Substitutions in a minibinder against a bacterial VRR-NUC domain protein

The target is a bacterial VRR-NUC domain-containing protein, or possibly one domain of it, with this sequence: MQKNKMPVPTEAQEQMTLFSWAAMQSGKYPELNLLYHVPNGGSRHKAEAGRLRAEGVKAGVPDLCLPVARGQYHGLYIELKRQRGGRTSDHQSEWLDALSAQGYKAALCYGWEQAAGTIIEYLTGGGTHD

The starting binder is an 80-residue minibinder: SLDDYTDEQKEILDDLGEKFEFLDGLTVDNLPNEEQLKELAKELGIDFDPDDKSSFGEVMKFVDAFIDYQEKKEEAEKKQ

Backbone model:
Amino acid sequence: MQKNKMPVPTEAQEQMTLFSWAAMQSGKYPELNLLYHVPNGGSRHKAEAGRLRAEGVKAGVPDLCLPVARGQYHGLYIELKRQRGGRTSDHQSEWLDALSAQGYKAALCYGWEQAAGTIIEYLTGGGTHD
Amino acid sequence: SLDDYTDEQKEILDDLGEKFEFLDGLTVDNLPNEEQLKELAKELGIDFDPDDKSSFGEVMKFVDAFIDYQEKKEEAEKKQ
Repeated sequence: MQKNKMPVPTEAQEQMTLFSWAAMQSGKYPELNLLYHVPNGGSRHKAEAGRLRAEGVKAGVPDLCLPVARGQYHGLYIELKRQRGGRTSDHQSEWLDALSAQGYKAALCYGWEQAAGTIIEYLTGGGTHD
Repeated sequence: SLDDYTDEQKEILDDLGEKFEFLDGLTVDNLPNEEQLKELAKELGIDFDPDDKSSFGEVMKFVDAFIDYQEKKEEAEKKQ
């Protein structure tokens, strides 16, 4: 049975799994219908990458936004990394700090399960600490 | 590439594709519903509970791999 395991998920696969989970749980937590992916990268095509930057796409913005207010927080941003080998850039760290300073909950999560847990805690617990 | 998968993994994924017609239509815009995941989990021997993130993640690893594997198979066949 252990021979039947699949490769370790990529960051993109972790994100896809999280949104699949969110869709299935949205009957229980309707706020999950507001969870969305924030564009934060460019195209490998040089002209398109330049156009996207000119249109306001910014490197390092956290991957996920839940624009639902809870307690003292205006919303939740999550930077999602794969479980192993994920690395946080200086741009990503700067964005997380800046969003926290503006009254958002900003979290770094490794794997979709950690992100899902963070979302549920945010929705149900209301965040009691910074 | 197909080299990312062992022969055993390829056999599992090919077998799943034969057994579960819904897998042929999967894309990132058309992910499986709960009933489809339950059927897949039963074949895989996974005790699936959609409220248990560990079991959900276990099943989704196969869905993720199947989508990636089929894309790579199609690309390899196109080059021949």

The site combines the target's N-terminal loop (K5, M6, P7, P9) with a helical face (Q13, M16, T17, S20, W21, M24, Q25, K28) and an adjoining helical patch (W112, E113, A116, G117). All structures and effects below come from a structural model, so they are plausible predictions that have not been checked by experiment. Each design is built on, and compared with, the best one so far, called the incumbent.

1. G57->K is predicted to bind worse than the starting binder. G57, in binder helix 3, only grazes target W112, and with lysine there the model cannot place the binder reliably. There may be too little room for a long, charged side chain beside the tryptophan.

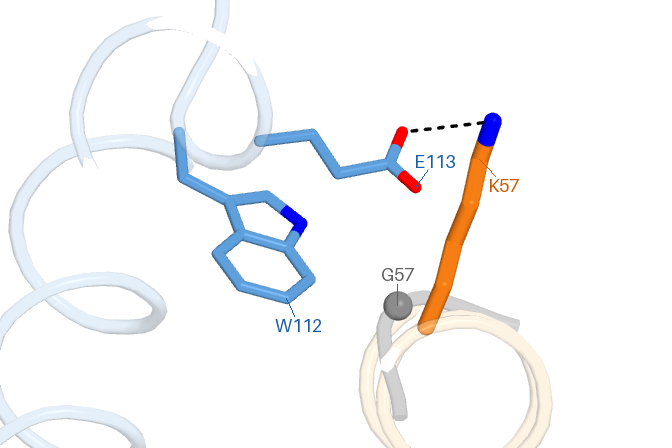
G57->K beside target W112 and E113, with the old side chain in gray, the new one in orange and target residues in blue. Only one of the repeated predictions is pictured each time, with dashes for its possible hydrogen bonds; only those that persist from model to model count as bonds in the text.

2. Q9->R is disfavored by the calculation. From binder helix 1, Q9 hydrogen-bonds to the backbone of target K5 and rests against M6, whereas the arginine variant has no dependable binding mode. Arginine probably cannot reproduce the geometry of the shorter, neutral amide.

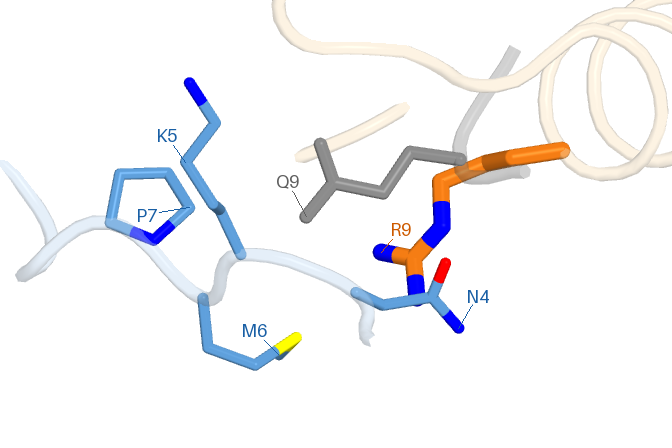
Q9->R with target N4, K5, M6 and P7.

3. F62->Y is predicted to stabilize the complex greatly, and this design becomes the incumbent. Either ring, projecting from helix 3, lies against target N4 and M6, but tyrosine adds a hydrogen bond to the K5 backbone. Binder E8 also gains a salt bridge to target K5, binder I12 meets the same lysine, and binder K53 reaches target W21. The added hydroxyl seems to help seat the target loop without sacrificing aromatic packing.

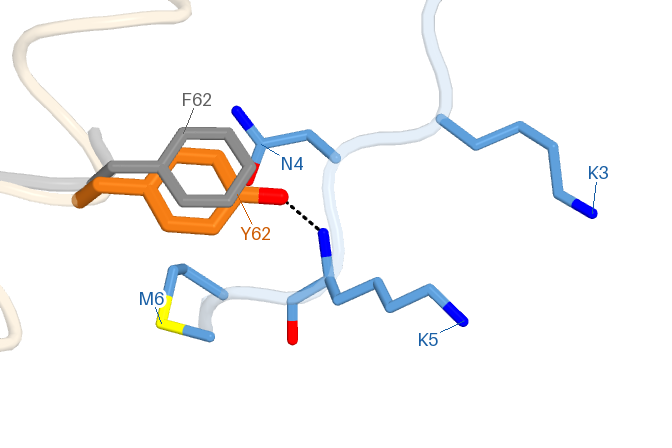
F62->Y with target K3, N4, K5 and M6.

4. With I46->H, predicted affinity decreases. Both side chains at this binder loop position contact target Q2. Elsewhere, the backbone of binder P50 gains a hydrogen bond to target Q25, while binder E58 loses its hydrogen bonds and packing with target N4, so the cost may be indirect.

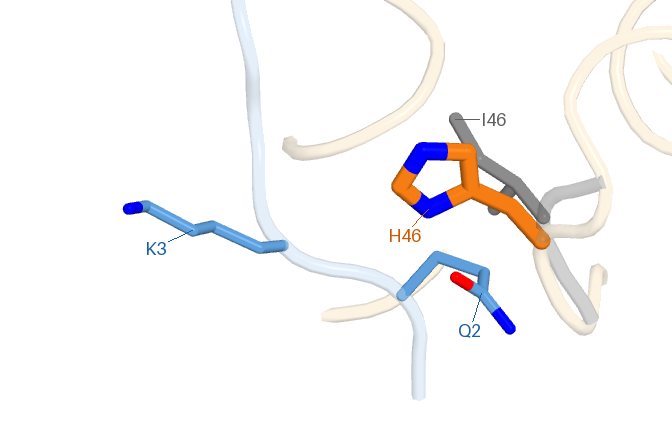
I46->H near target Q2 and K3.

5. S54->Q is predicted to be neutral and is not kept. S54 in helix 3 just brushes target E113, while Q54 makes a backbone hydrogen bond to it. Binder L31 and I67 lose contact with target M16, which may cancel any gain.

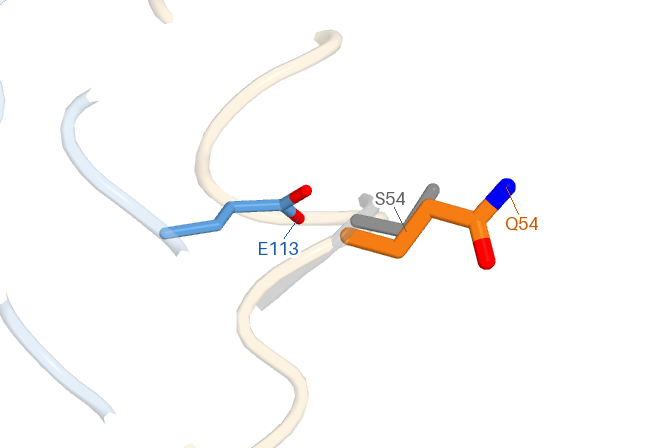
S54->Q next to target E113.

6. I12->L/E58->K/Y62->F is predicted to be strongly deleterious. I12 in helix 1 packs against target K5 and M6, but leucine hardly reaches M6. K58 in helix 3 gives up the glutamate's hydrogen bonds to target N4, and F62 keeps only its contact with target M6. The salt bridge from binder E8 to target K5 also goes. The hold on the target loop appears to loosen broadly, though the blame cannot be divided among the substitutions.

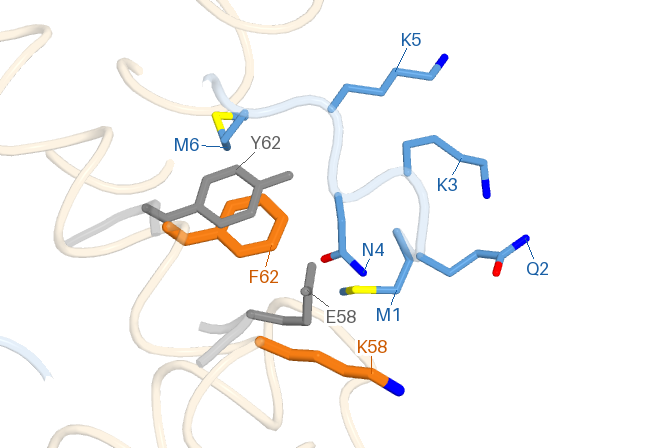
Y62->F and E58->K with target residues M1 through M6.

7. Q9->L is predicted to bind far worse. Leucine still touches target M6, but loses P7 and cannot hydrogen-bond to the K5 backbone through its side chain. Binder E8 and I12 lose their contacts with that loop too. Together with the arginine result, this suggests that both the size and the polar amide of glutamine matter.

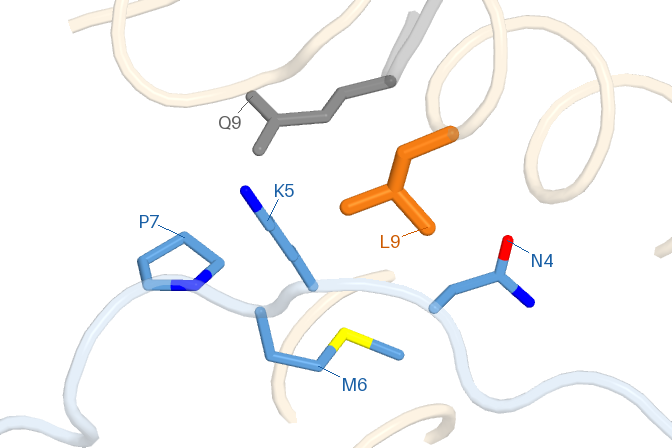
Q9->L with target N4, K5, M6 and P7.

8. F22->K leaves predicted affinity about the same, so the incumbent stands. Neither residue in this binder loop makes a lasting contact with the target, which probably explains the tolerance. Binder E8 gains packing against target K5, while binder D64 and I67 lose theirs against target M16.

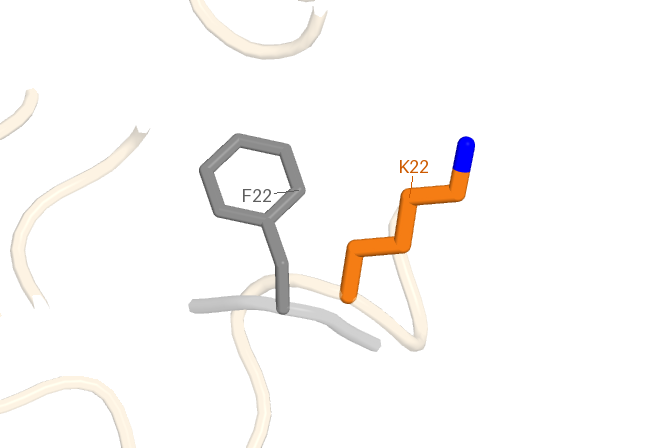
F22->K, with no target residue near enough to be drawn.

9. D47->S/F56->L/Y62->M is predicted to destabilize the complex severely. Binder loop residue D47 only skims target Q2, but F56 in helix 3 nestles among target T17, S20, W21, M24 and W112, and Y62 holds the target's N-terminal loop. The variant yields no trustworthy bound structure. Removing both aromatic rings is a likely cause, although this design isolates neither.

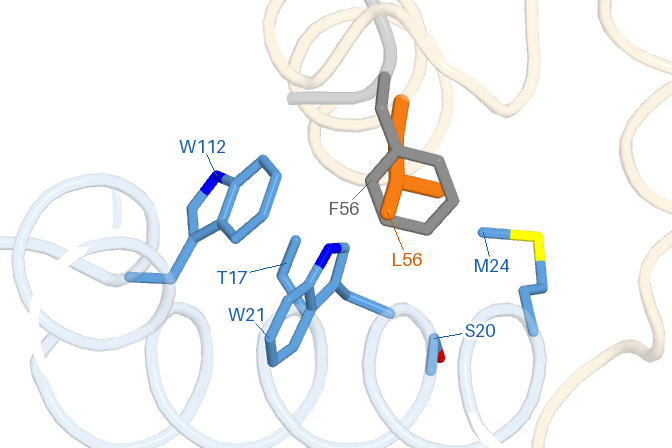
F56->L among target T17, S20, W21, M24 and W112.

10. D64->R is strongly disfavored by the calculation. D64 in helix 3 lies against target Q13 and M16, with a hydrogen bond to T17 and a backbone hydrogen bond to Q13. With arginine, the model finds no convincing arrangement of the two chains. Its length or positive charge may fit poorly against this helical face.

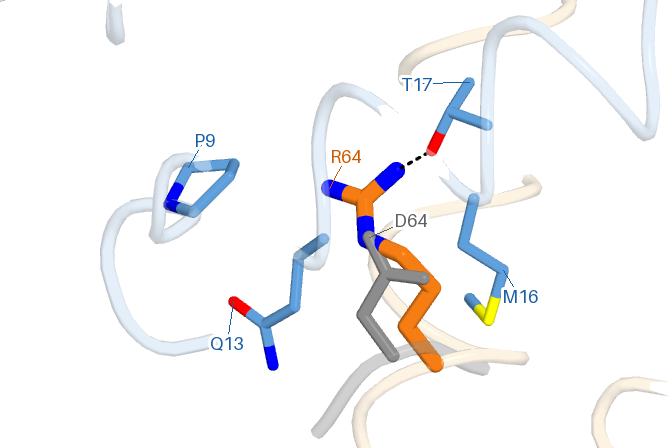
D64->R with target P9, Q13, M16 and T17.

11. For E34->L/F56->L/A65->V, predicted affinity decreases sharply. In the incumbent, E34 in helix 2 has only marginal contact with target M24, A65 in helix 3 sits against target M6, and F56 fills the pocket between the target helices. The variant's placement is too uncertain to read contacts from. F56->L is shared with design 9 and is therefore a suspect, but the bulkier valine could also crowd target M6.

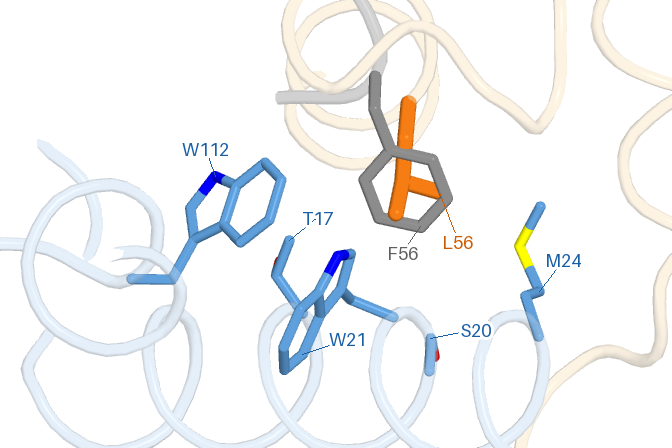
F56->L surrounded by target T17, S20, W21, M24 and W112.

12. F56->H is predicted to bind much worse. Histidine keeps contact with target W21, M24 and W112 and hydrogen-bonds to S20, but loses the phenylalanine's packing against T17 and S20. Binder E58 also lets go of target N4, while the binder P50 backbone gains a hydrogen bond to target Q25. In this largely hydrophobic pocket, a hydrogen bond apparently cannot make up for a smaller, more polar ring.

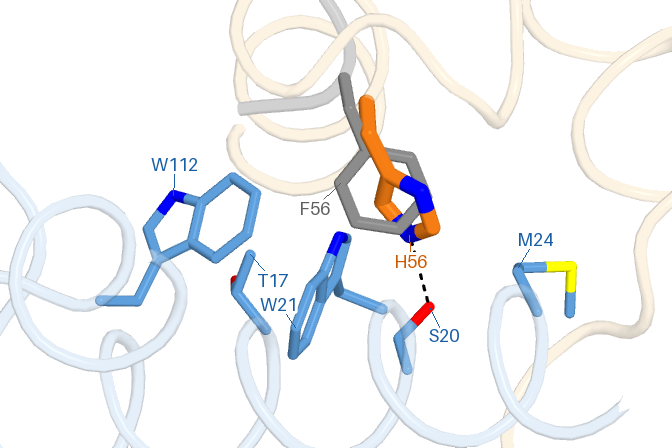
F56->H among target T17, S20, W21, M24 and W112.

13. D64->L is predicted to be beneficial and joins Y62 in the new incumbent. Leucine still packs against target Q13 and M16, although the hydrogen bonds to Q13 and T17 disappear and binder L31 and I67 lose contact with target M16. A medium-sized nonpolar side chain plausibly suits the methionine and avoids the cost of partly burying a charge, which both aspartate and arginine would pay.

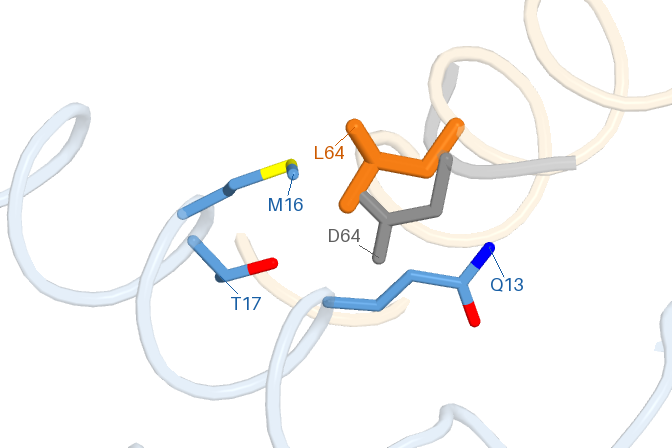
D64->L with target Q13, M16 and T17.

14. Predicted affinity increases with F20->P/E58->K/K61->N, and all three substitutions are carried forward. Binder loop position 20 has no persistent target contact before or after. In helix 3, K58 loses the glutamate's bonds to target N4, and where K61 packs against target N4 and P9, N61 only grazes M6 and P9. Binder Y62 also loses target N4 and its hydrogen bond to the K5 backbone. These contacts do not explain the gain, and no single substitution can take the credit.

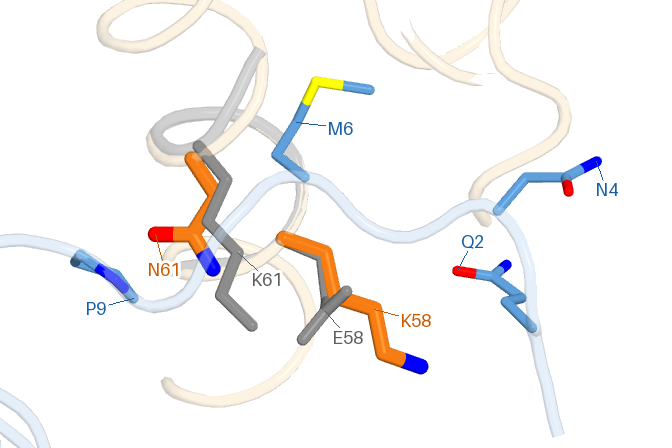
K61->N and E58->K with target Q2, N4, M6 and P9.

15. E8->D is predicted to be neutral, and the incumbent keeps E8. In this background, neither acid at this helix 1 position engages the target consistently, so shortening the side chain while keeping its charge presumably matters little.

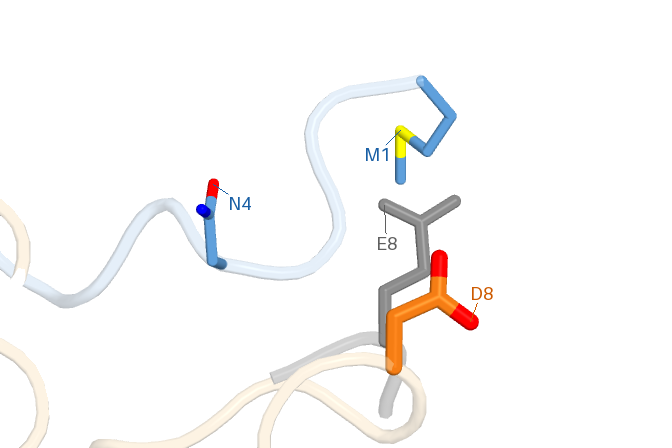
E8->D near target M1 and N4.

16. K53->D is predicted to destabilize the complex. K53 in helix 3 lies across target W112, E113 and A116. Aspartate no longer reaches A116 and puts a negative charge close to E113. Repulsion and reduced packing probably outweigh a new hydrogen bond between binder N61 and target N4.

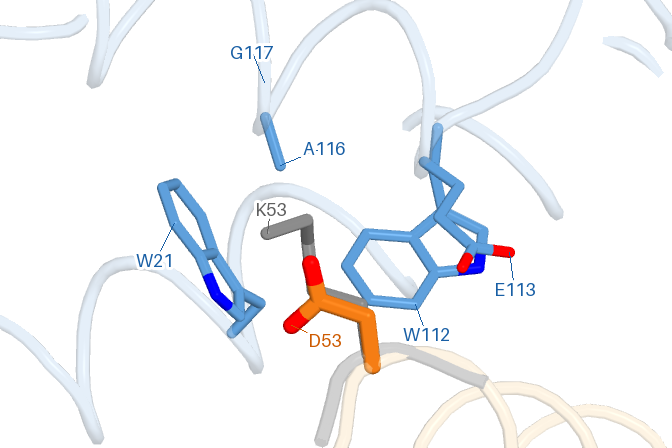
K53->D with target W21, W112, E113, A116 and G117.

The best overall is design 14, which carries F20->P/E58->K/K61->N/F62->Y/D64->L and is predicted to bind far better than the start, with a confidently modelled interface. Its sequence is: SLDDYTDEQKEILDDLGEKPEFLDGLTVDNLPNEEQLKELAKELGIDFDPDDKSSFGKVMNYVLAFIDYQEKKEEAEKKQ

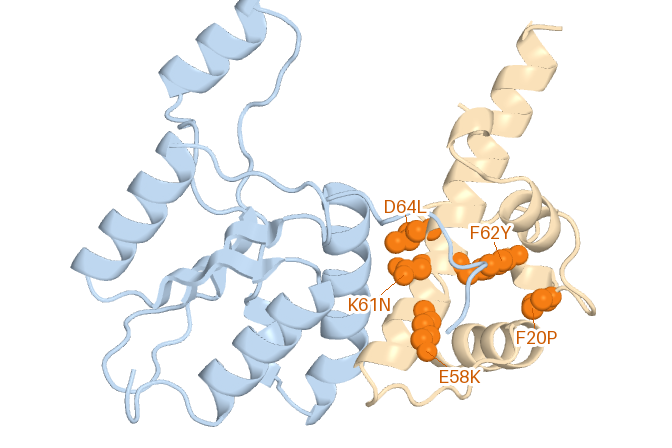
The final complex, with the target in pale blue, the binder in pale orange and side chains that differ from the start as orange spheres.

For this target, the predictions favor an interface carried mainly by binder helix 3. Against the target helices, they prefer phenylalanine at 56 in the pocket by target W21 and W112, a nonpolar leucine at 64 against target M16, and lysine at 53 beside target E113. Against the target's N-terminal loop, they prefer glutamine at 9, bonded to the K5 backbone, and tyrosine at 62 on M6, although the tyrosine's hydrogen bond is absent from the final model. In that model, binder I12, L13 and A65 also surround target M6, and binder D51 pairs with target Q25 and K28.

The calculation disfavors histidine at binder position 56 or 46, arginine or leucine at 9, lysine at 57, arginine at 64 and aspartate at 53. It is indifferent to the substitutions tried at peripheral positions 8, 22 and 54. An extra hydrogen bond does not by itself raise predicted affinity, and side chains seem to fare best when their size and polarity match the local target surface.